Q: The target is a bacterial ferredoxin: MTQITYVEASGQSTTVDLPDGWNLMQGAIANGVEGILGECGGSCACATCHCYVDEARLGDLPPASEAELDMLENVAAERRATSRLACQLKASPALAGLILNLPAIQE

The starting binder is a nanobody: QVQLVESGGGSVQAGGSLRLSCAASGNLSNWRIMGWFRQGPGKEREGVASIDIRGGYTYYTDSVKGRFTISQDNAKNTIYLQMNSLKPEDTAMYFCAGFARDPSGSNPRPATFYWGRGTQVTVSS

Co-folded model of the target and the binder:
Amino acid sequence: MTQITYVEASGQSTTVDLPDGWNLMQGAIANGVEGILGECGGSCACATCHCYVDEARLGDLPPASEAELDMLENVAAERRATSRLACQLKASPALAGLILNLPAIQE
Amino acid sequence: QVQLVESGGGSVQAGGSLRLSCAASGNLSNWRIMGWFRQGPGKEREGVASIDIRGGYTYYTDSVKGRFTISQDNAKNTIYLQMNSLKPEDTAMYFCAGFARDPSGSNPRPATFYWGRGTQVTVSS
């Protein structure tokens, strides 16, 4: 199990224990976290799971694929150096304690 | 009391099929995402398939795509894993698991992750 924290634009925080190998969008959907819509079911065919990763943790993440980078061009909120798609991040020990800050808009 | 009870495991020849069932206690409306994990001999437990109970979206690990199908029957509070074209490397203990919310509905977060007891699947060559 890997602990992930979701921080909504409102400031509401939700901490979830995810089984390793599940993606971080699944944790948000399971808990009704505002700011992740998950319309594509994690296929990286939409940009509705956009999140901002804590800058200090960027080195813990796998590199974004070309498909993820292309999809990040289409996010509704401001794209930042910390922008990732939550469906492309899988729970693992390397991500323990990761904080995802969610934008106010996804469309 | 939250419980997950798997059934449908057994022995089958390579190329055969099995269907696993997982009965969830309580109301399935309190479950958000459910799925199957497996643990082979000497291996770590890995995710196999999952389903978003409300949205119907399904997720599969690459090694089972096109062979396994996860589904749900809300009337029976049950999810299924249809396993076709089975291979010896699919031999494992299969666990049902998922996130469920407080059945009272007054405190929807955080959802809790629950594990089943497991059911053995053995595929002989």
């Amino acid at each position: 199990m890997t602990q992930i924290t979701y921080v909504e634009a409102s400031g509401q925080s939700t901490t979830v224990d995810l089984p390793d190998g599940w993606n971080l969008m699944q944790g948000a959907i399971a808990n009704g976290v505002e700011g992740i819509l998950g319309e594509c079911g994690g296929s990286c065919a939409c940009a509705t799971c956009h999140c901002y990763v804590d800058e200090a943790r960027l080195g813990d993440l796998p590199p974004a694929s070309e498909a993820e980078l292309d999809m990040l061009e289409n996010v509704a909120a401001e794209r930042r150096a910390t922008s990732r798609l939550a469906c492309q991040l899988k729970a693992s020990p390397a991500l323990a304690g990761l904080i995802l800050n969610l934008p106010a808009i996804q469309e | 009391q939250v419980q997950l009870v798997e059934s449908g495991g057994g022995s089958v020849q390579a190329g055969g099929s099995l269907r696993l069932s997982c009965a969830a206690s309580g109301n399935l409306s309190n479950w958000r995402i459910m799925g199957w994990f497996r643990q082979g001999p000497g291996k770590e437990r890995e995710g196999v398939a999952s389903i978003d109970i409300r949205g119907g979206y399904t997720y599969y690990t690459d090694s089972v795509k096109g062979r396994f199908t996860i589904s749900q029957d809300n009337a029976k509070n049950t999810i299924y894993l249809q396993m076709n074209s089975l291979k010896p490397e699919d031999t494992a203990m299969y666990f049902c698991a998922g996130f469920a919310r407080d059945p009272s509905g007054s405190n929807p977060r955080p959802a809790t992750f629950y594990w089943g007891r497991g059911t053995q699947v053995t595929v002989s060559s």

Where do they meet?

A: The site centres on the target's W22 and the helical residues M25, Q26, I29, A30 and N31, flanked by strand residues such as E8, T14 and D17 and a loop around G41. Numbering is sequential along each chain, not an antibody scheme. All structures and binding effects here come from prediction, not measurement. Each round is compared with the best design so far, the reference.

Q: Round 1 makes F99Y and P110K in the binder's CDR3. F99 rests against the target's V16, L18, P19, W22 and A30, while P110 grazes T15 and N31. What happens?

A: The predicted effect is positive, and this becomes the reference. Y99 keeps P19, W22 and A30 and hydrogen-bonds to the target's D17 backbone. K110 only brushes N31, while the binder's R109 gains a hydrogen bond to Q12. Tyrosine's hydroxyl plausibly helps, though the edits are not separated.

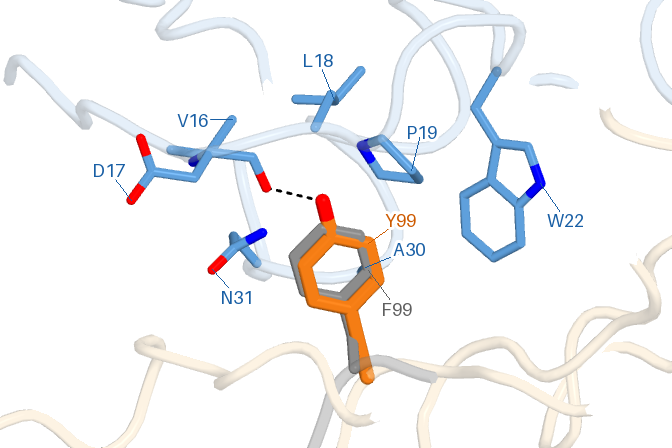
F99Y near the target's D17 and W22, with the old side chain gray, the new orange and target residues blue. Here and below, any dashes link polar atoms that lie close in one sampled model; a bond that most other predictions lack is treated as absent in the text.

Q: Round 2 combines D52E in CDR2 with Y99W and A111S. D52 grazes the target's I29, Y99 bonds to D17, and A111's backbone bonds to N31.

A: The combination is predicted to be strongly deleterious, with no reliable binding pose. Tryptophan lacks tyrosine's hydroxyl and may crowd the site, but any of the edits could be responsible.

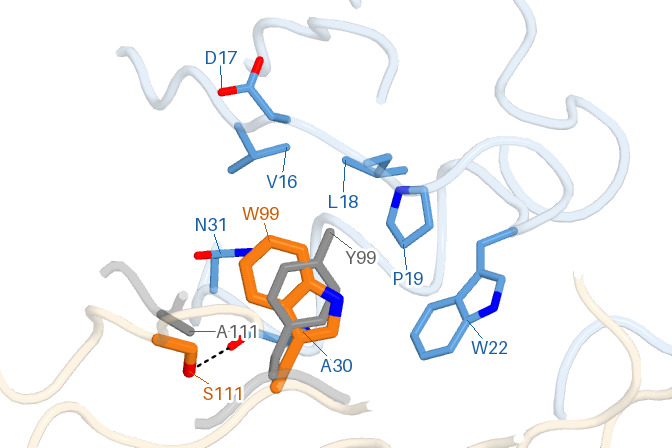
Y99W and A111S near the target's D17, W22 and N31.

Q: Round 3 tries I33Y in CDR1, with D52Y and Y57F in CDR2. I33 contacts the target's W22, Q26 and A30, D52 skims I29, and Y57 lies against E39 and G41.

A: Together they are predicted to be neutral, so the reference stays. Y33 and Y52 both reach I29, but F57 only brushes E39, and the binder's Y59 loses M25 and Q26. Gains and losses may cancel.

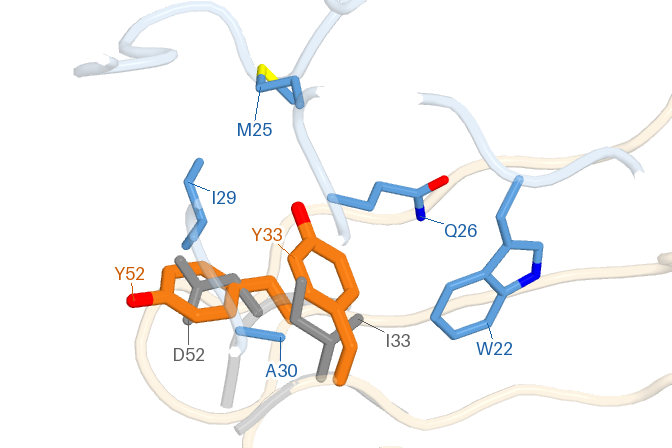
I33Y and D52Y near the target's Q26 and I29.

Q: Round 4 is Y59I, in CDR2. The tyrosine touches the target's M25, Q26 and G41.

A: By the model, this design is more likely to bind, and it becomes the reference. I59 contacts only Q26, and the binder's R109 regains a hydrogen bond to T14. A compact aliphatic side chain may fit more easily beside the helix than a ring.

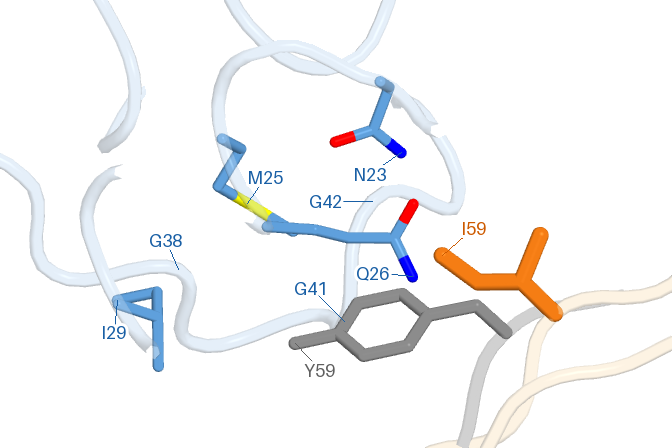
Y59I near the target's M25, Q26 and G41.

Q: Round 5 brings I33M, Y57F and, in CDR3, S106P. I33 touches the target's W22, Q26 and A30. Y57 bonds to the E39 backbone and rests on E39, C40 and G41. S106 has no lasting contact.

A: The prediction hardly moves, and nothing is kept. M33 trades A30 for I29, F57 shifts onto M25, I29, G38 and G41, and P106 stays clear of the target. The new packing seems about as good as the old.

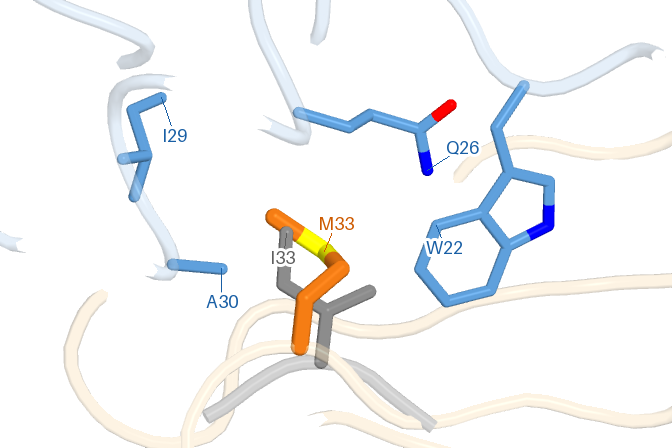
I33M near the target's W22, Q26 and I29.

Q: Round 6 makes Y57F alone, removing the hydroxyl from the ring beside the target's E39, C40 and G41.

A: It is predicted to be neutral and is not retained. F57 keeps that packing without the hydrogen bond to E39, suggesting the bond adds little.

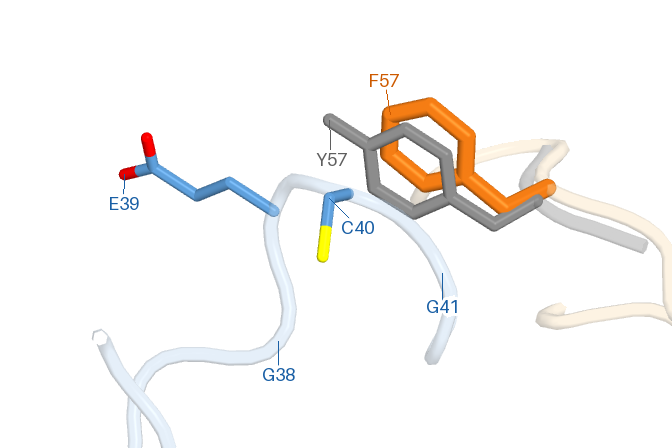
Y57F beside the target's E39, C40 and G41.

Q: Round 7 pairs G55S and I59Y in CDR2. G55 has no stable contact, and I59 touches the target's Q26.

A: The predicted effect is negative. S55 finds no partner, while Y59 spreads over N23, M25, G41 and G42. Broader contact need not mean better fit. This agrees with round 4, although losing glycine's flexibility could also matter.

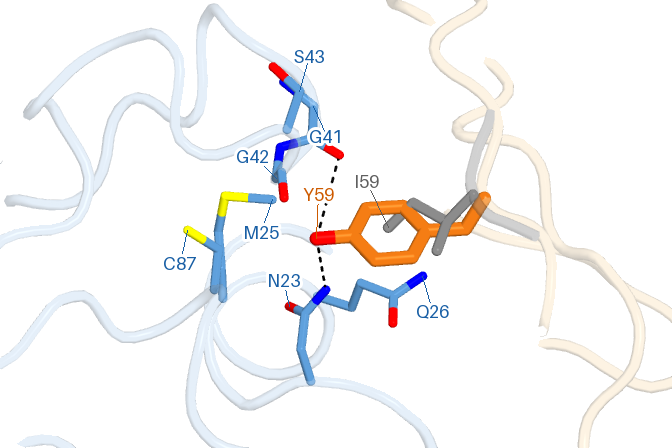
I59Y near the target's N23, M25 and G41.

Q: Round 8 makes just I33M and Y57F, where I33 meets the target's W22, Q26 and A30, and Y57 the E39 to G41 loop.

A: The pair is predicted to be neutral, leaving the reference unchanged. M33 again reaches I29, and F57 moves onto M25 and I29. F57 alone stays on the loop, so methionine probably encourages the shift.

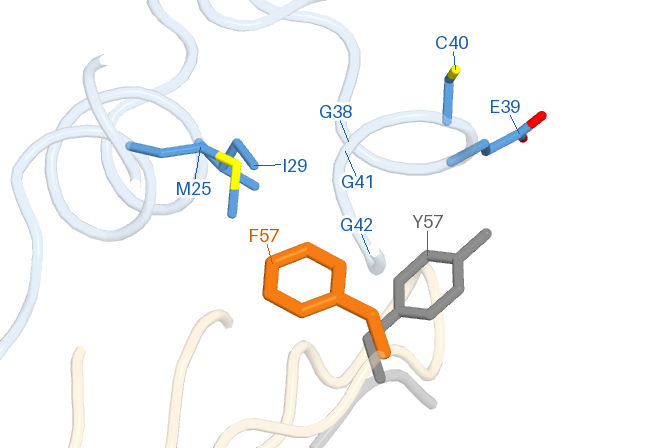
Y57F near the target's M25, I29 and G41.

Q: Round 9 tests S106P alone, at a position with no lasting target contact.

A: No real change is predicted, and it is set aside. Proline also stays off the target, and the loop apparently tolerates its rigidity.

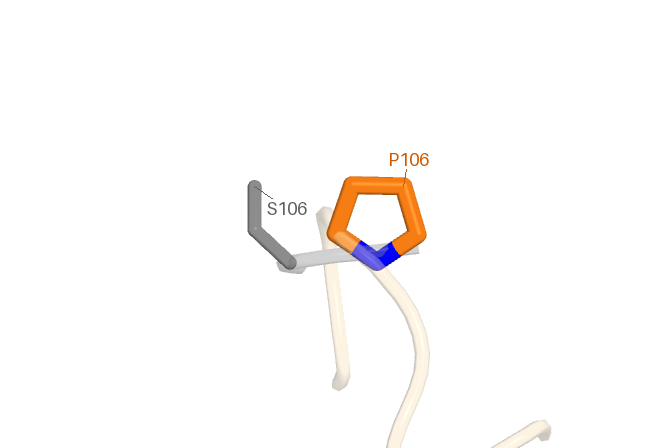
S106P, with no target residue close enough to draw.

Q: Round 10 joins I33M and Y57F with A100R in CDR3. I33 sits against the target's W22, Q26 and A30, Y57 against the E39 loop, and A100 has no regular partner.

A: This is predicted to be beneficial, and all three edits enter the reference. M33 contacts W22, Q26 and I29, and F57 contacts M25, I29 and G41. Since that pair is neutral in round 8, A100R appears to make the difference. R100 has no persistent target contact, so the contacts do not explain why.

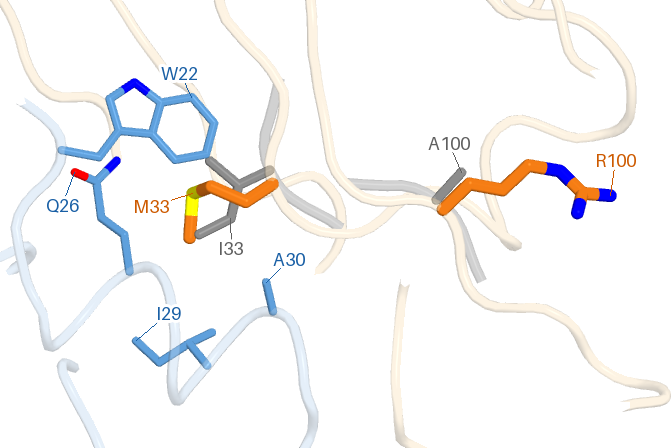
I33M and A100R, with the target's W22, Q26, I29 and A30.

Q: Round 11 tries D52N, Y99E and A111G. D52 skims the target's I29, Y99 bonds to D17 and lies against P19, W22 and A30, and A111 bonds to N31.

A: The model finds this far less likely to bind and cannot place it reliably. Glutamate puts a charge against a nonpolar patch, and glycine may loosen the loop, but their shares are unknown.

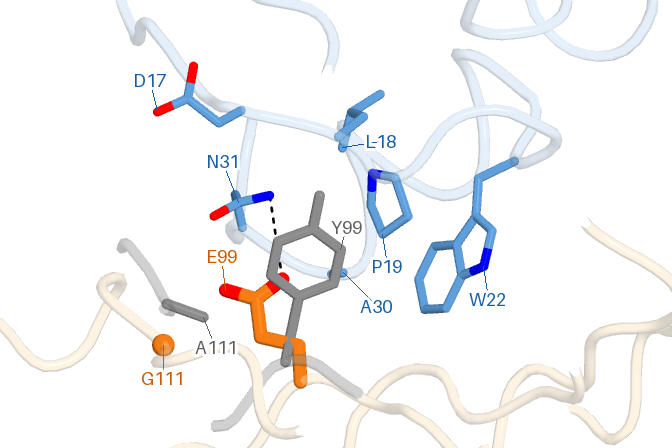
Y99E and A111G near the target's D17, W22 and N31.

Q: Round 12 makes I59Y and, in CDR3, F113M. I59 touches the target's Q26, and F113 covers M1, P19 and W22.

A: The predicted effect is negative. M113 keeps the same partners. Y59 adds M25 and G41, while the binder's F57 loses M25 and I29. Tyrosine may displace its neighbour, though losing the ring at 113 could also cost something.

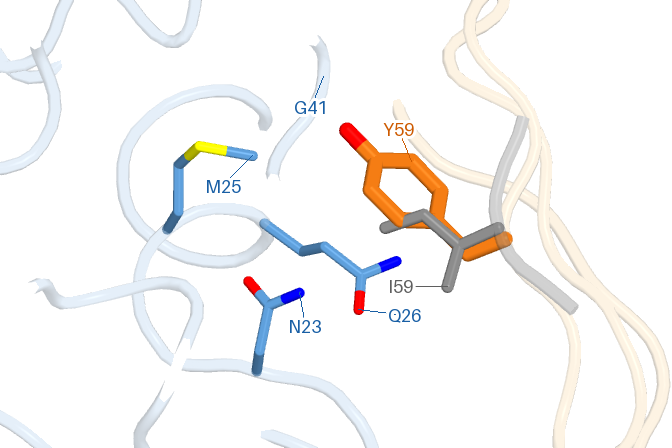
I59Y beside the target's M25, Q26 and G41.

Q: Round 13 makes G98S and A111P in CDR3. G98 has no lasting contact, and A111's backbone bonds to the target's N31.

A: These are predicted to be severely deleterious, and no dependable pose emerges. Proline has no backbone NH and restricts the loop, which could disrupt the N31 bond. Serine may also crowd the loop's base.

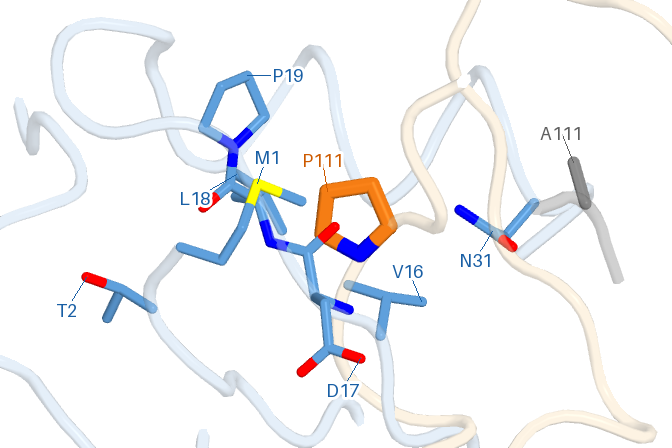
A111P overlaid on the reference pose, near the target's P19 and N31.

Q: Round 14 tries M33L and F57Y. M33 touches the target's W22, Q26 and I29, and F57 touches M25, I29 and G41.

A: The predicted effect is strongly negative. L33 loses I29, and Y57 merely grazes E39. Tyrosine is tolerated alongside I33, so the trouble may lie with leucine or this pairing, which loses contact with I29.

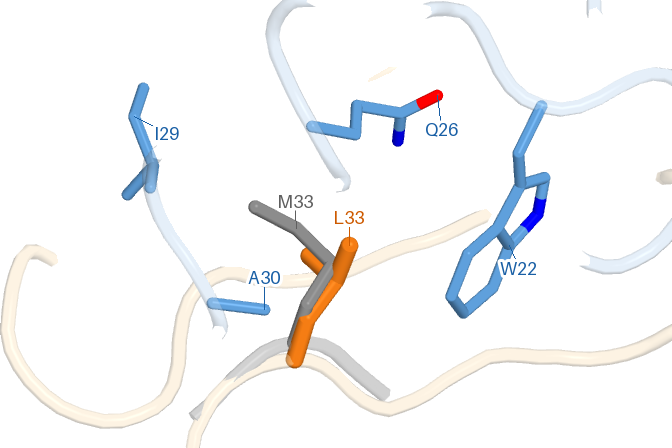
M33L near the target's W22, Q26 and I29.

Q: Round 15 restores starting residues through M33I, I59Y and Y99F. M33 reaches the target's W22, Q26 and I29, I59 touches Q26, and Y99 bonds to D17.

A: Binding becomes much less likely, by the model. I33 swaps I29 for A30, and Y59 adds M25 and G41 as the binder's F57 leaves M25 and I29. F99 regains V16 and L18 but cannot bond to D17. These losses probably add up.

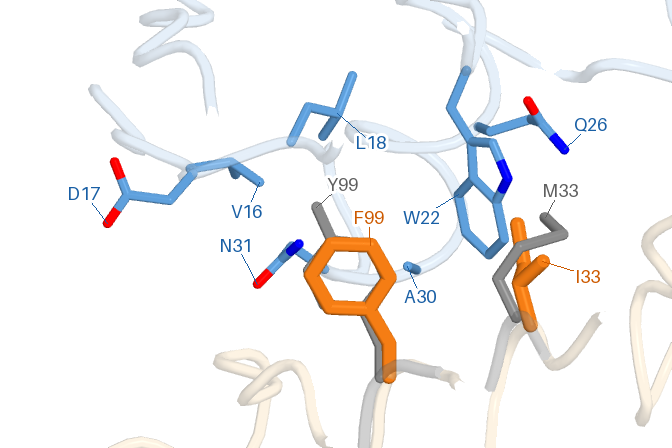
Y99F and M33I near the target's D17, W22 and A30.

Q: Round 16 pairs G35F in CDR1 with F57V. G35 just brushes the target's W22, and F57 rests on M25, I29 and G41.

A: A large negative effect is predicted, with no trustworthy pose. Phenylalanine may take the room W22 needs, while valine may be too short to replace the ring at 57.

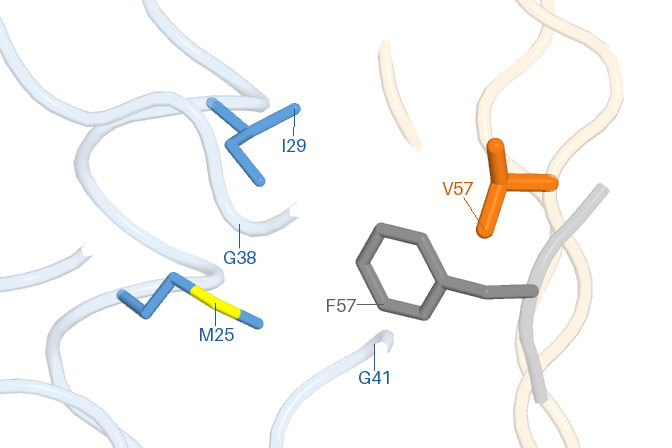
F57V near the target's M25, I29 and G41.

Q: Round 17 makes G35V and F57W, at the same positions facing the target's W22 and its M25, I29 and G41.

A: This too is predicted to be highly deleterious, and the pose is uncertain. Both rounds add a side chain at 35, suggesting little room beside W22, but both also change 57.

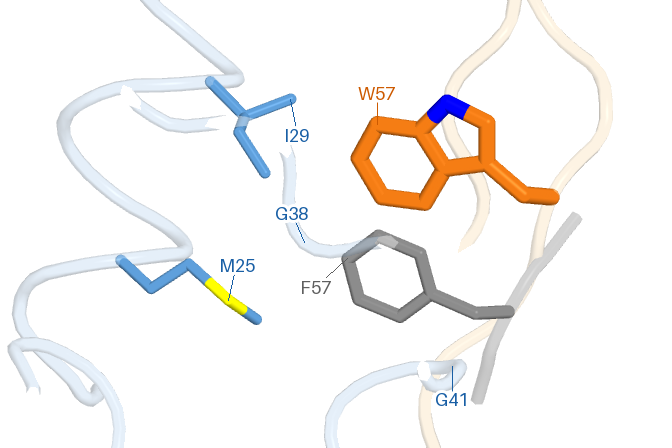
F57W near the target's M25, I29 and G41.

Q: Round 18 combines M33I, F57S and Y99W. M33 contacts the target's W22, Q26 and I29, F57 covers M25, I29 and G41, and Y99 bonds to D17.

A: The design is far less likely to bind, by the model. I33 keeps those contacts and adds A30, but S57 only skims G41. W99 gains V16 and L18 while losing P19 and the D17 bond. The changes at 57 and 99 seem the likelier causes.

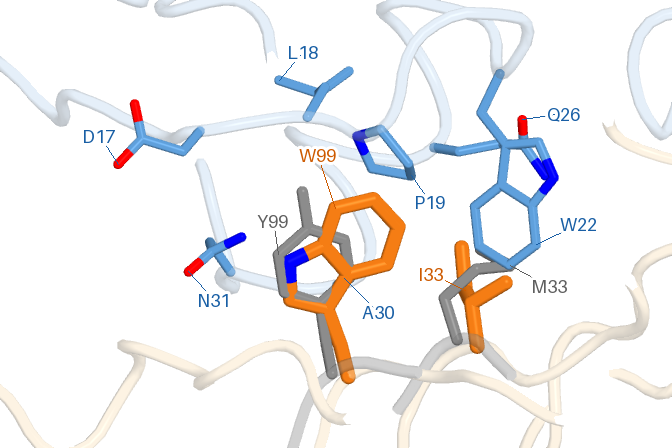
Y99W and M33I near the target's D17, W22 and A30.

Q: Round 19 is Y99N alone, replacing the residue that bonds to the target's D17 and lies against P19, W22 and A30.

A: The predicted effect is sharply negative, and the binder has no well-defined placement. Asparagine can hydrogen-bond, but is probably too short and polar to stand in for the ring.

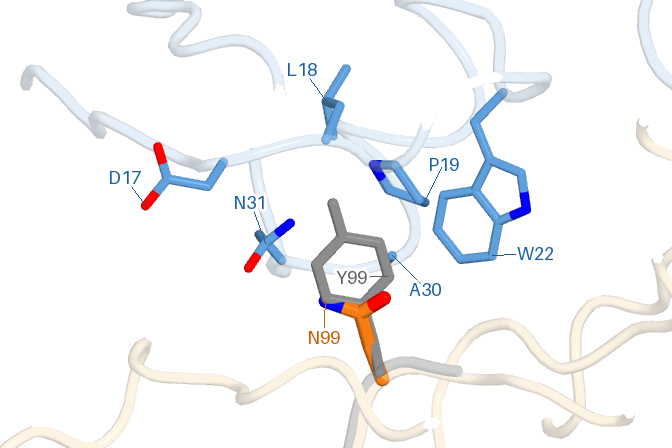
Y99N near the target's D17, P19 and W22.

Q: Which design is best overall?

A: The round 10 design, carrying I33M, Y57F, Y59I, F99Y, A100R and P110K. It is predicted to be far more likely to bind than the start, with a confidently modelled interface.

Its sequence is: QVQLVESGGGSVQAGGSLRLSCAASGNLSNWRMMGWFRQGPGKEREGVASIDIRGGFTIYTDSVKGRFTISQDNAKNTIYLQMNSLKPEDTAMYFCAGYRRDPSGSNPRKATFYWGRGTQVTVSS

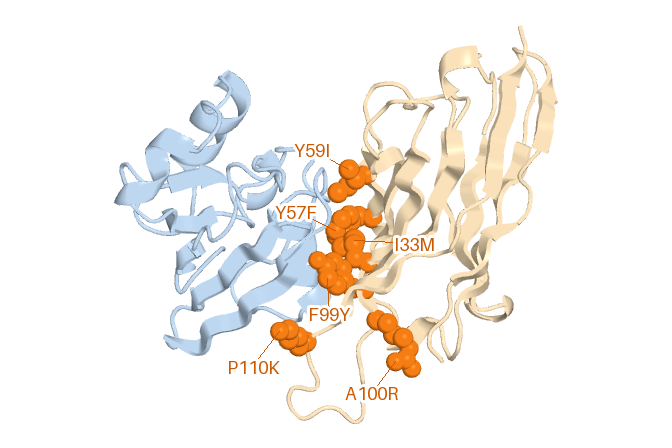
The final complex, with the target pale blue, the binder pale orange and side chains differing from the start as orange spheres.

Q: What does this target want from a binder?

A: The predictions favor nonpolar cover for the target's P19 and W22, supplied by the binder's F37, Y99, F113 and W115. Tyrosine suits 99, where it offers both a ring and a hydroxyl for the D17 backbone.

Along the target's helix, they favor the binder's M33 and F57 together against I29, with a compact I59 beside Q26. R100 is also favored, for unclear reasons.

Polar contacts complete the modelled interface. The binder's S50 bonds to Q26, R109 forms a salt bridge with E8 and bonds to T14 and G32, K110 bonds to the T15 backbone, and A111's backbone bonds to N31.

The predictions argue against asparagine at 99 and tyrosine at 59. With less certainty, since the edits come in groups, they also disfavor glutamate or tryptophan at 99, leucine at 33, small residues or tryptophan at 57, and replacing G35 or A111.